Biochemist: This site on a MaoC dehydratase-like protein mixes greasy side chains, charged ones and an exposed strand edge. How does a binder cover the grease while satisfying the polar groups?

The target sequence is: MTPRIPQEFDDIPFAALVPGSVHTGRYPVTTELVAAYDRLTGSGPARADGVAPSSVFSTFDPVYRAMGGRMEQGSVHVGQRILPFADARVGDVLDVTVTVAEAAYVRDRPTVVLEVDYRRGDELVARTRSTILWGFSS

The starting 94-residue minibinder is: MKFFFNDKDFEPSKIKLFIRPKPDDPNLGYPDIEVVEVDEPDPQKKVEKILEYAVKKSKEEGRDYSAYAINENDEIKLIAIIEDGEVKKVFEPD

Predicted structure:
């Protein structure tokens, strides 16, 4: 059974995004999460038992929870970079920091870059940068 | 349908393909990814078969999907959007 984003979160309009703003939350690494994303890591060497694939950081669930909202209807997730720095393990509860790194019209498109840090205490476990056309195709 | 990866970092031999519900889906949660594996040596046909699967799934579930590639460096790139059981956005040769 997988966690679901609560329906009470509203869409965040593009105009409400403030470049440089920071939002915080938590991201529990569970057995269910690891199992769900395990196939996305390809056929590489076996990971140690309980170590999450870097693909667990591809989801927007912890991002929406940190921001208290979701992408505006019509948003297009164009691309993402995942930078794993340390192993995430089942039982970790990672501290999430979402930074609105950019929110501007680029070539007339409402373009947002979100930078997300996942930390275990002082240790940076992973970082993502996501590019989204926010509320673009409605 | 024709697909073309014009980025050396997304060569067909170095990528995996997956689908997931669109990020604005009101029921979005994790883990809503699905790795789609096909036994197809032609990269163009491989992508086409994966998109056919996504279209079928979109119709069966009444959901919109996005199809992505992930490379060996954990970079993710959008390939297509599937809405109402139809492919709406396709990366094409430039």
């Amino acid at each position: 059974m997988t966690p679901r984003i609560p329906q009470e979160f509203d869409d965040i309009p593009f105009a409400a995004l403030v470049p440089g703003s920071v939002h915080t939350g938590r991201y529990p690494v569970t057995t269910e999460l690891v199992a769900a994303y395990d196939r996305l890591t390809g056929s590489g060497p076996a990971r140690a038992d309980g170590v999450a694939p870097s693909s667990v950081f591809s989801t927007f669930d912890p991002v929406y929870r940190a921001m208290g909202g979701r992408m505006e209807q019509g948003s297009v997730h164009v691309g993402q970079r995942i930078l794993p720095f340390a192993d995430a393990r089942v039982g970790d509860v990672l501290d999430v920091t979402v930074t609105v790194a950019e929110a501007a019209y680029v070539r007339d498109r409402p373009t947002v870059v979100l930078e997300v840090d996942y930390r275990r205490g002082d240790e940076l476990v992973a970082r993502t940068r996501s590019t989204i056309l926010w509320g673009f195709s409605s | 349908m024709k697909f073309f990866f014009n980025d050396k970092d997304f060569e067909p031999s170095k990528i995996k393909l997956f689908i997931r519900p669109k990020p604005d889906d009101p029921n979005l949660g994790y883990p809503d990814i699905e790795v789609v594996e096909v036994d197809e040596p032609d990269p163009q046909k491989k992508v086409e078969k994966i998109l056919e699967y996504a279209v079928k799934k979109s119709k069966e579930e009444g959901r919109d999907y996005s199809a992505y590639a992930i490379n060996e460096n954990d970079e993710i790139k959008l390939i297509a959007i599937i809405e109402d059981g139809e492919v709406k956005k396709v990366f094409e040769p430039d």

Structural biologist: It pairs its third strand with the target's edge and lays a long loop across the neighbouring helices and loops. All structures and binding effects here are computed, not measured.

Biochemist: How do the binder mutations Glu75→Phe and Leu78→Asp compare with the start?

Structural biologist: They probably underperform it badly, and no reliable pose emerges. Both sit on the pairing strand. Phenylalanine forfeits the salt bridge to target Arg81, while aspartate puts a charge where leucine rests against target Val78. Either could be costly.

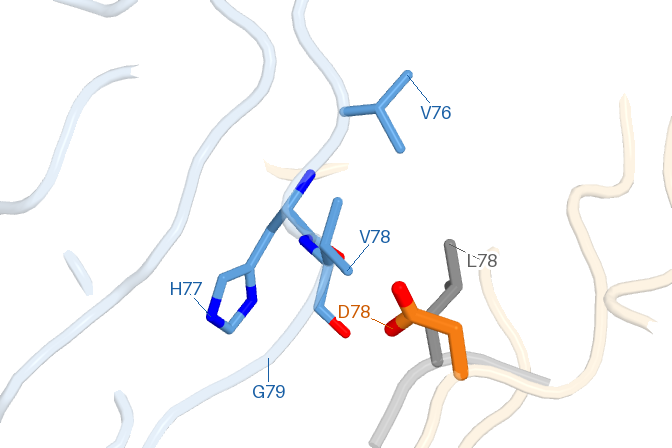
Leu78→Asp, laid onto the earlier pose near target Val76 to Gly79, with the old side chain gray, the new one orange and target residues blue. Throughout, dashed lines are the polar contacts of just the one model drawn; the description keeps to bonds found in a majority of the models.

Biochemist: Assume Pro23→Glu, Asp74→Asn and Ile76→Val instead. Is binding predicted to drop?

Structural biologist: Yes, steeply, with no dependable placement. Pro23 touches target Met71, plausibly a poor neighbour for a carboxylate. The other mutations alter strand residues whose backbones pair with target Ile82 and Gln80, so the blame is unresolved.

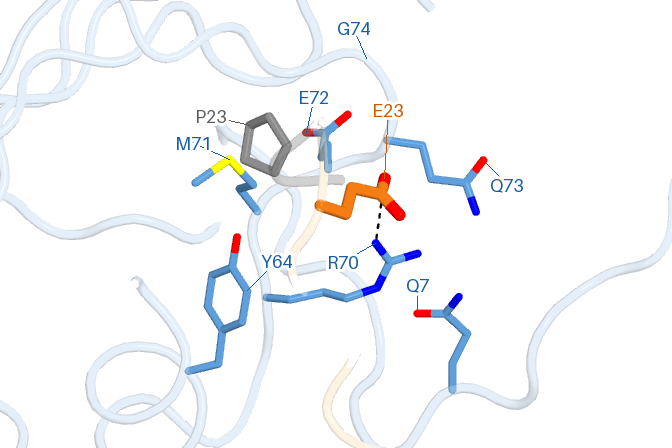
Pro23→Glu near target Tyr64, Met71 and Gln73.

Biochemist: Is binding lost with Arg20→Val and Asp25→Glu?

Structural biologist: Yes, it's predicted to fall sharply, leaving the pose uncertain. Arg20 reaches from the first strand to hydrogen-bond with target His77 and the Ser58 backbone, which valine's side chain cannot do. Asp25 only grazes target Arg70, making arginine's loss the likelier cause.

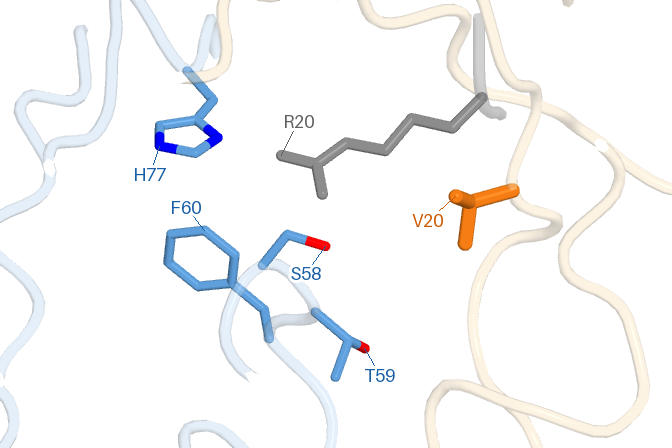
Arg20→Val beside target Ser58 and His77.

Biochemist: A basic question: what do Pro23→Trp, Pro31→Gln and Lys77→Asn do to affinity?

Structural biologist: They greatly reduce predicted affinity, and the binder finds no convincing position. Tryptophan may crowd the space by target Met71, and glutamine replaces a ring lying against target Ala36 and Tyr37. Lys77 hardly contacts the target.

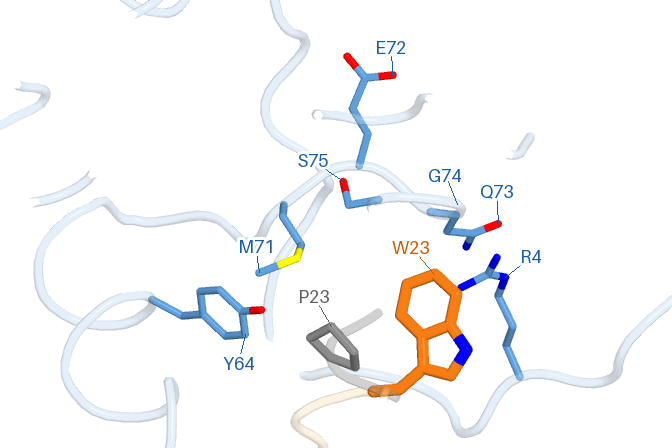
Pro23→Trp near target Tyr64, Met71 and Ser75.

Biochemist: What about Tyr30→Ile, Val35→Trp and Tyr68→Thr?

Structural biologist: Predicted affinity is much lower, without a trustworthy pose. Tyr30 meets target Tyr27, Leu33 and Asp61, Val35 lies against target Arg39 and Leu40, and Tyr68 packs and hydrogen-bonds with target His77. With all these patches changed together, I can't single one out.

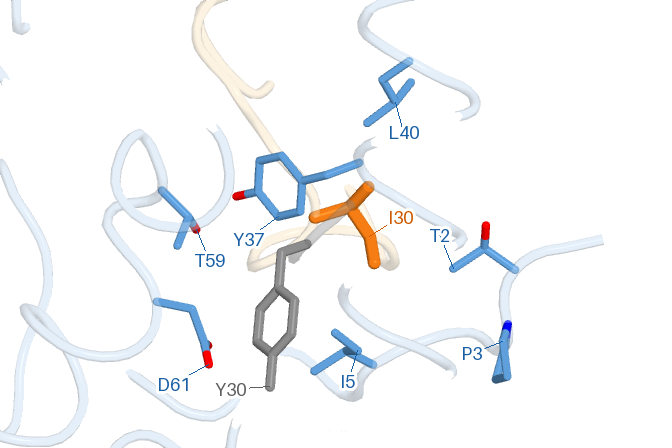
Tyr30→Ile near target Tyr37, Thr59 and Asp61.

Biochemist: How do Pro23→Ile and Pro93→Leu compare with the start?

Structural biologist: They probably outperform it, making this the best design so far. Ile23 keeps the backbone hydrogen bond to target Tyr64 and extends its packing from Met71 to Phe60, Ser75, Val76 and His77. A branched hydrocarbon seems to fill this largely nonpolar pocket better. Residue 93 makes no lasting contact before or after, though its contribution isn't separated.

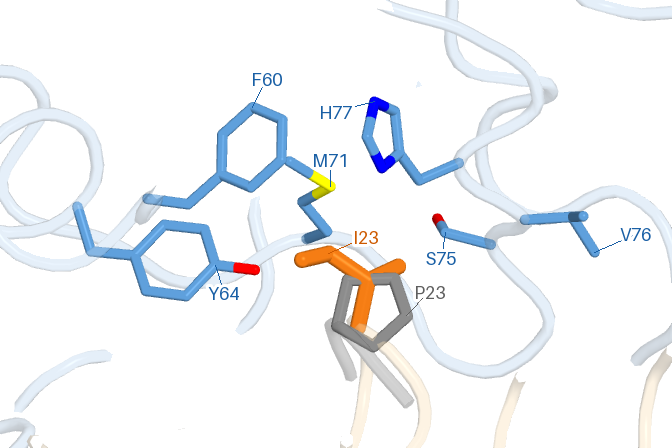
Pro23→Ile among target Phe60, Met71, Val76 and His77.

Biochemist: Assume we add Leu28→Phe, Tyr30→Pro and Pro31→Thr. Is binding predicted to drop?

Structural biologist: No, it's predicted to rise, and these mutations carry forward too. Leu28 touches target Tyr64; phenylalanine also reaches Ile5 and Asp61, and pairs backbones with Ile5. Pro30 trades target Leu33 for Thr2, Thr59 and Asp61, with a backbone hydrogen bond to Tyr37. Thr31 keeps target Ala36 but releases Tyr37. Binder Asp32 swaps its bond to Tyr37 for a salt bridge with target Arg4. The loop as a whole appears to seat better.

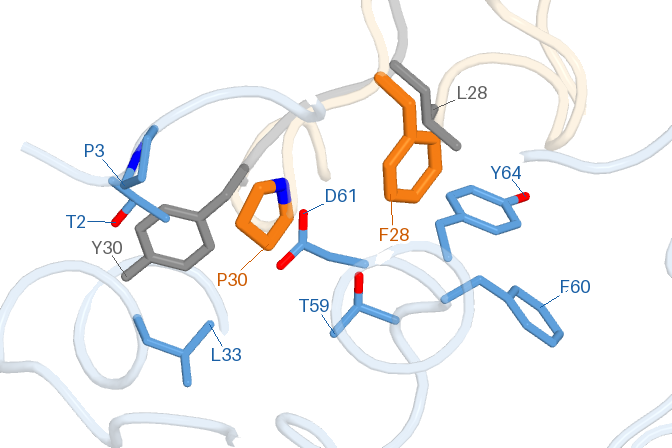
Tyr30→Pro and Leu28→Phe near target Thr2, Thr59, Asp61 and Tyr64.

Biochemist: Is binding lost with Arg20→Gln, Lys22→Arg and Asp74→Asn?

Structural biologist: Yes, it declines in the prediction, so they're dropped. The shorter Gln20 loses the bonds to target Ser58 and His77. Asn74 still pairs with target Ile82 but no longer bonds to Ser54. Arg22 gains a hydrogen bond to the target's Ser75 backbone, apparently too little compensation.

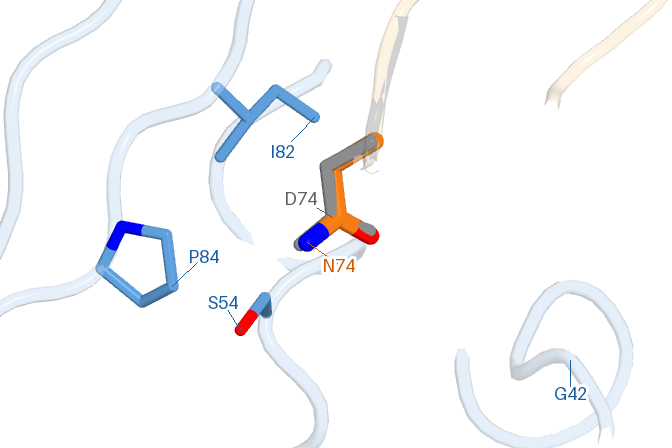
Asp74→Asn beside target Ser54 and Ile82.

Biochemist: What do Phe28→Lys, Val35→Ile and Leu78→Phe do to affinity?

Structural biologist: They cut it heavily in the model, and no credible pose remains. Lysine replaces the ring lying against target Ile5 and Tyr64 with a flexible, charged chain. The other mutations add bulk beside target Leu40 and Val78, which might also interfere.

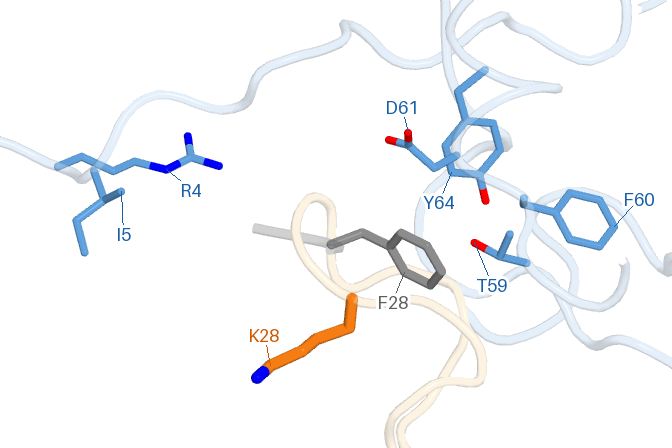
Phe28→Lys near target Ile5, Asp61 and Tyr64.

Biochemist: And Ile33→Leu, Leu78→Ser and Phe91→Glu?

Structural biologist: They raise predicted affinity, so this becomes the best design so far. Binder Leu33 covers target Ala36, Tyr37 and Leu40, as isoleucine does. Ser78 retains the pairing and packing with target Val78 and adds a hydrogen bond to the His77 backbone, so this position evidently needn't be greasy. Residue 91 has no persistent contact either way. Elsewhere, binder Arg20 exchanges its bond to target His77 for another to Ser58, and Lys22 bonds to the target's Ser75 backbone. Serine's new bond may help, but it isn't tested alone.

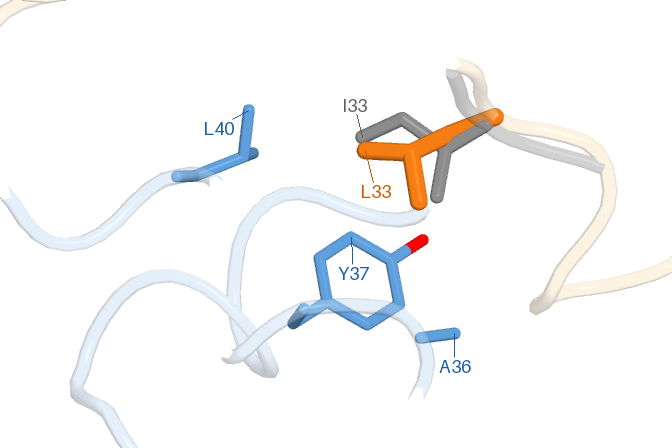
Ile33→Leu against target Ala36, Tyr37 and Leu40.

Biochemist: How do Gly29→Gln and Tyr68→Phe compare with that design?

Structural biologist: They probably underperform it. Phe68, on the second strand, still touches target His77 but lacks the hydroxyl to bond with it. Residue 29 only brushes target Arg4 either way, yet its neighbours lose backbone bonds to target Arg4 and Ile5. Glycine's flexibility may matter to that loop.

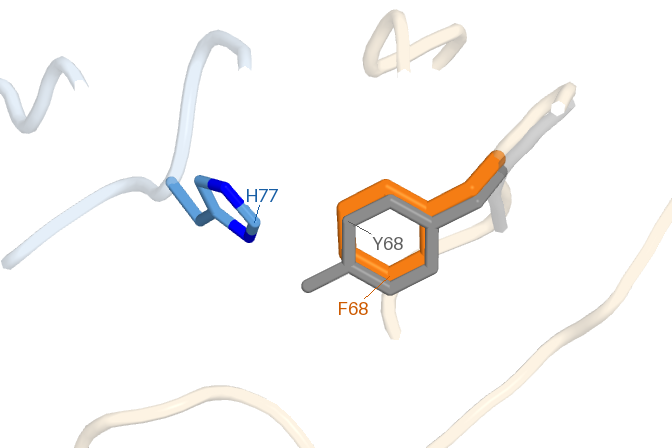
Tyr68→Phe beside target His77.

Biochemist: Assume Tyr68→Phe comes with Phe18→Leu instead. Is binding predicted to drop?

Structural biologist: Yes, and by a lot. The hydrogen bond to target His77 disappears again. Leu18 still touches target Leu40, but binder Arg20 and Lys22 lose their bonds to the target backbone. The smaller side chain may support the first strand less well, though that is only an inference.

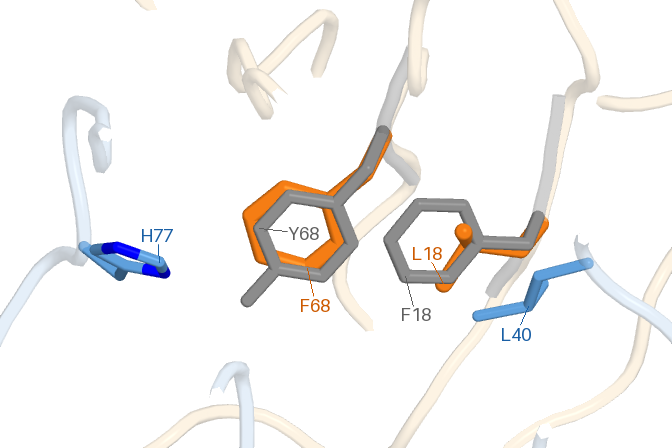
Tyr68→Phe and Phe18→Leu with target His77 and Leu40.

Biochemist: Is binding lost with Arg20→Leu, Thr31→Ser and Val90→Met?

Structural biologist: Yes, the predicted loss is large, with no secure pose. Leucine cannot reproduce arginine's hydrogen bonds to target Ser58, a weakness shared with the earlier replacements there. Serine also removes a methyl group near target Leu33 and Ala36, and methionine lengthens a side chain touching target Val76.

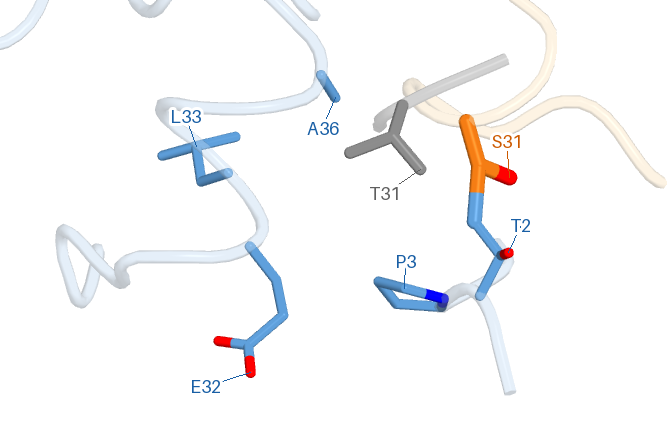
Thr31→Ser near target Leu33 and Ala36.

Biochemist: What happens to affinity with Ile23→Trp, Val35→Phe and Ile76→Ala?

Structural biologist: It's predicted to fall markedly, and the binder shifts. Trp23 keeps target Phe60, Met71 and His77 but loses Ser75, Val76, Ile132 and the bond to Tyr64. Phe35 trades target Arg39 for Tyr37, and Ala76 pairs with target Ile82 instead of Gln80. The larger rings may be pushing the strand out of register.

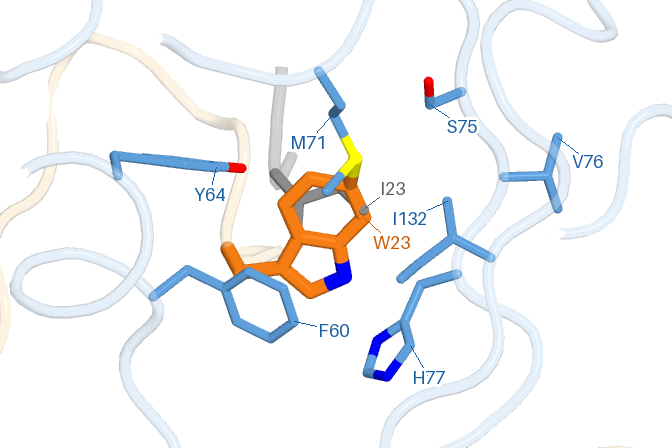
Ile23→Trp among target Phe60, Met71, Val76 and Ile132.

Biochemist: What do Asp32→Gln, Leu33→Lys and Asp74→Met do?

Structural biologist: They lower predicted affinity severely, leaving the placement unresolved. Gln32 cannot form the salt bridge to target Arg4, Lys33 brings charge to the patch around target Leu40, and Met74 gives up the carboxylate that bonds to target Ser54. Each is a plausible liability.

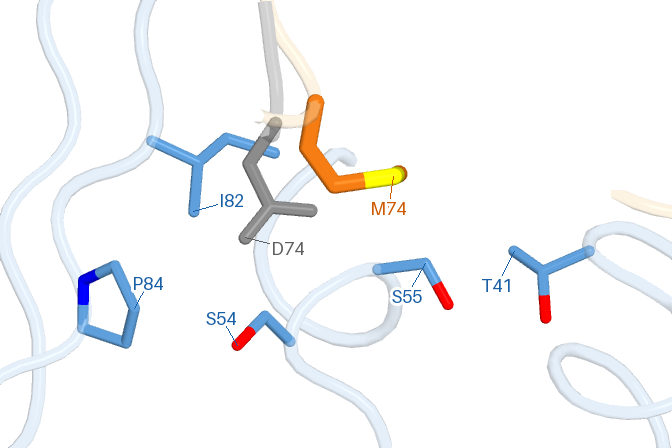
Asp74→Met near target Ser54 and Ile82.

Biochemist: How do Asp24→Gly and Pro30→Asn compare with the best design so far?

Structural biologist: They probably do far worse. Gly24 bonds through its backbone to target Tyr64 and Gln73, but loses the packing on Gln73 and the bond to Gly74. Asn30 keeps proline's contacts except target Thr2, while neighbouring binder residues lose some of theirs. Both mutations add backbone freedom, so a looser loop could explain the size of the drop.

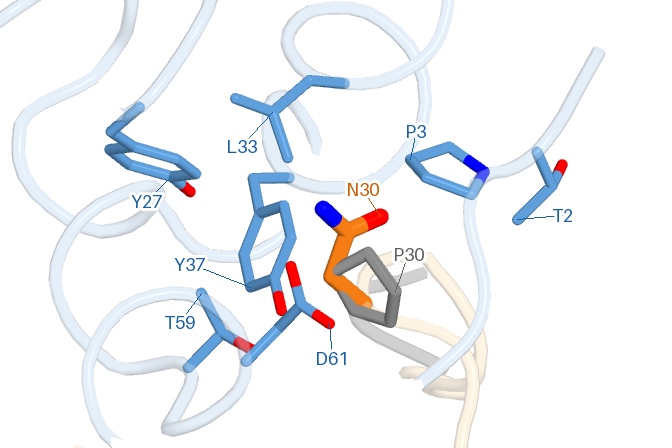
Pro30→Asn near target Thr2, Tyr37, Thr59 and Asp61.

Biochemist: Assume Lys16→Ile, Leu33→Ile and Lys88→Ile. Is binding predicted to drop?

Structural biologist: Yes, substantially, and no pose is well supported. Ile16 cannot replace lysine's hydrogen bonds to the backbone of target Arg39 and Thr41. That seems the likeliest cause, since earlier designs accommodate Ile33 and Lys88 has no stable target contact.

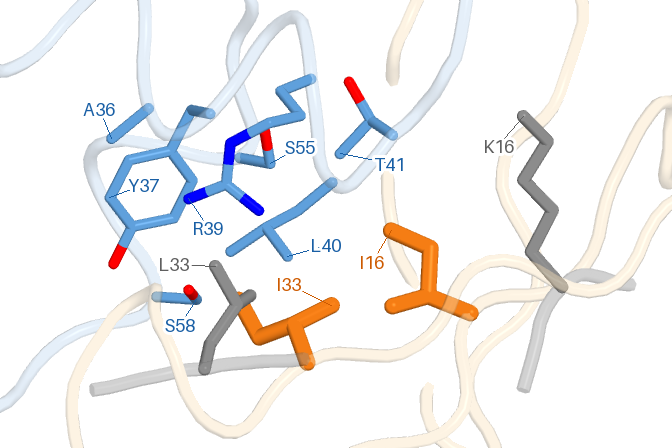
Leu33→Ile and Lys16→Ile near target Tyr37, Arg39, Leu40 and Thr41.

Biochemist: Which design comes out best overall?

Structural biologist: The one combining Pro23→Ile, Leu28→Phe, Tyr30→Pro, Pro31→Thr, Ile33→Leu, Leu78→Ser, Phe91→Glu and Pro93→Leu. It's predicted to bind far better than the start, with a confidently modelled interface in which Leu93 now touches target Val76 and Phe136.

Its sequence is: MKFFFNDKDFEPSKIKLFIRPKIDDPNFGPTDLEVVEVDEPDPQKKVEKILEYAVKKSKEEGRDYSAYAINENDEIKSIAIIEDGEVKKVEELD

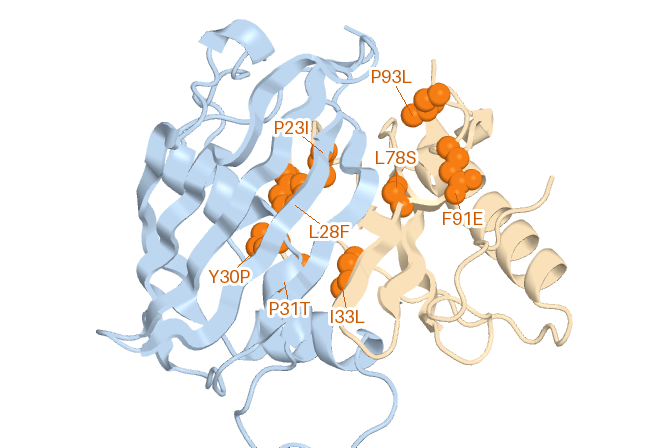
The final complex, with the target pale blue, the binder pale orange and side chains that differ from the start as orange spheres.

Biochemist: So what does this target want from a binder?

Structural biologist: The predictions favor a strand paired with target Val78, Gln80 and Ile82, carrying Asp74 for target Ser54, Glu75 for target Arg81 and a small hydroxyl at 78. They favor fitted nonpolar side chains: Ile23 by target Phe60 and Met71, Phe28 by target Ile5 and Tyr64, and Phe18, Leu33 and Val35 around target Leu40. Binder Lys16, Arg20, Asp24 and Tyr68 supply hydrogen bonds, Asp32 answers target Arg4, and Gly29 and Pro30 appear to shape the loop.

They disfavor stripping those polar groups, putting charge at binder positions 23, 28, 33 or 78, placing large rings at 23, 35 or 78, and loosening the loop. Because the mutations come in groups, these preferences are firmer for the combinations than for any single residue.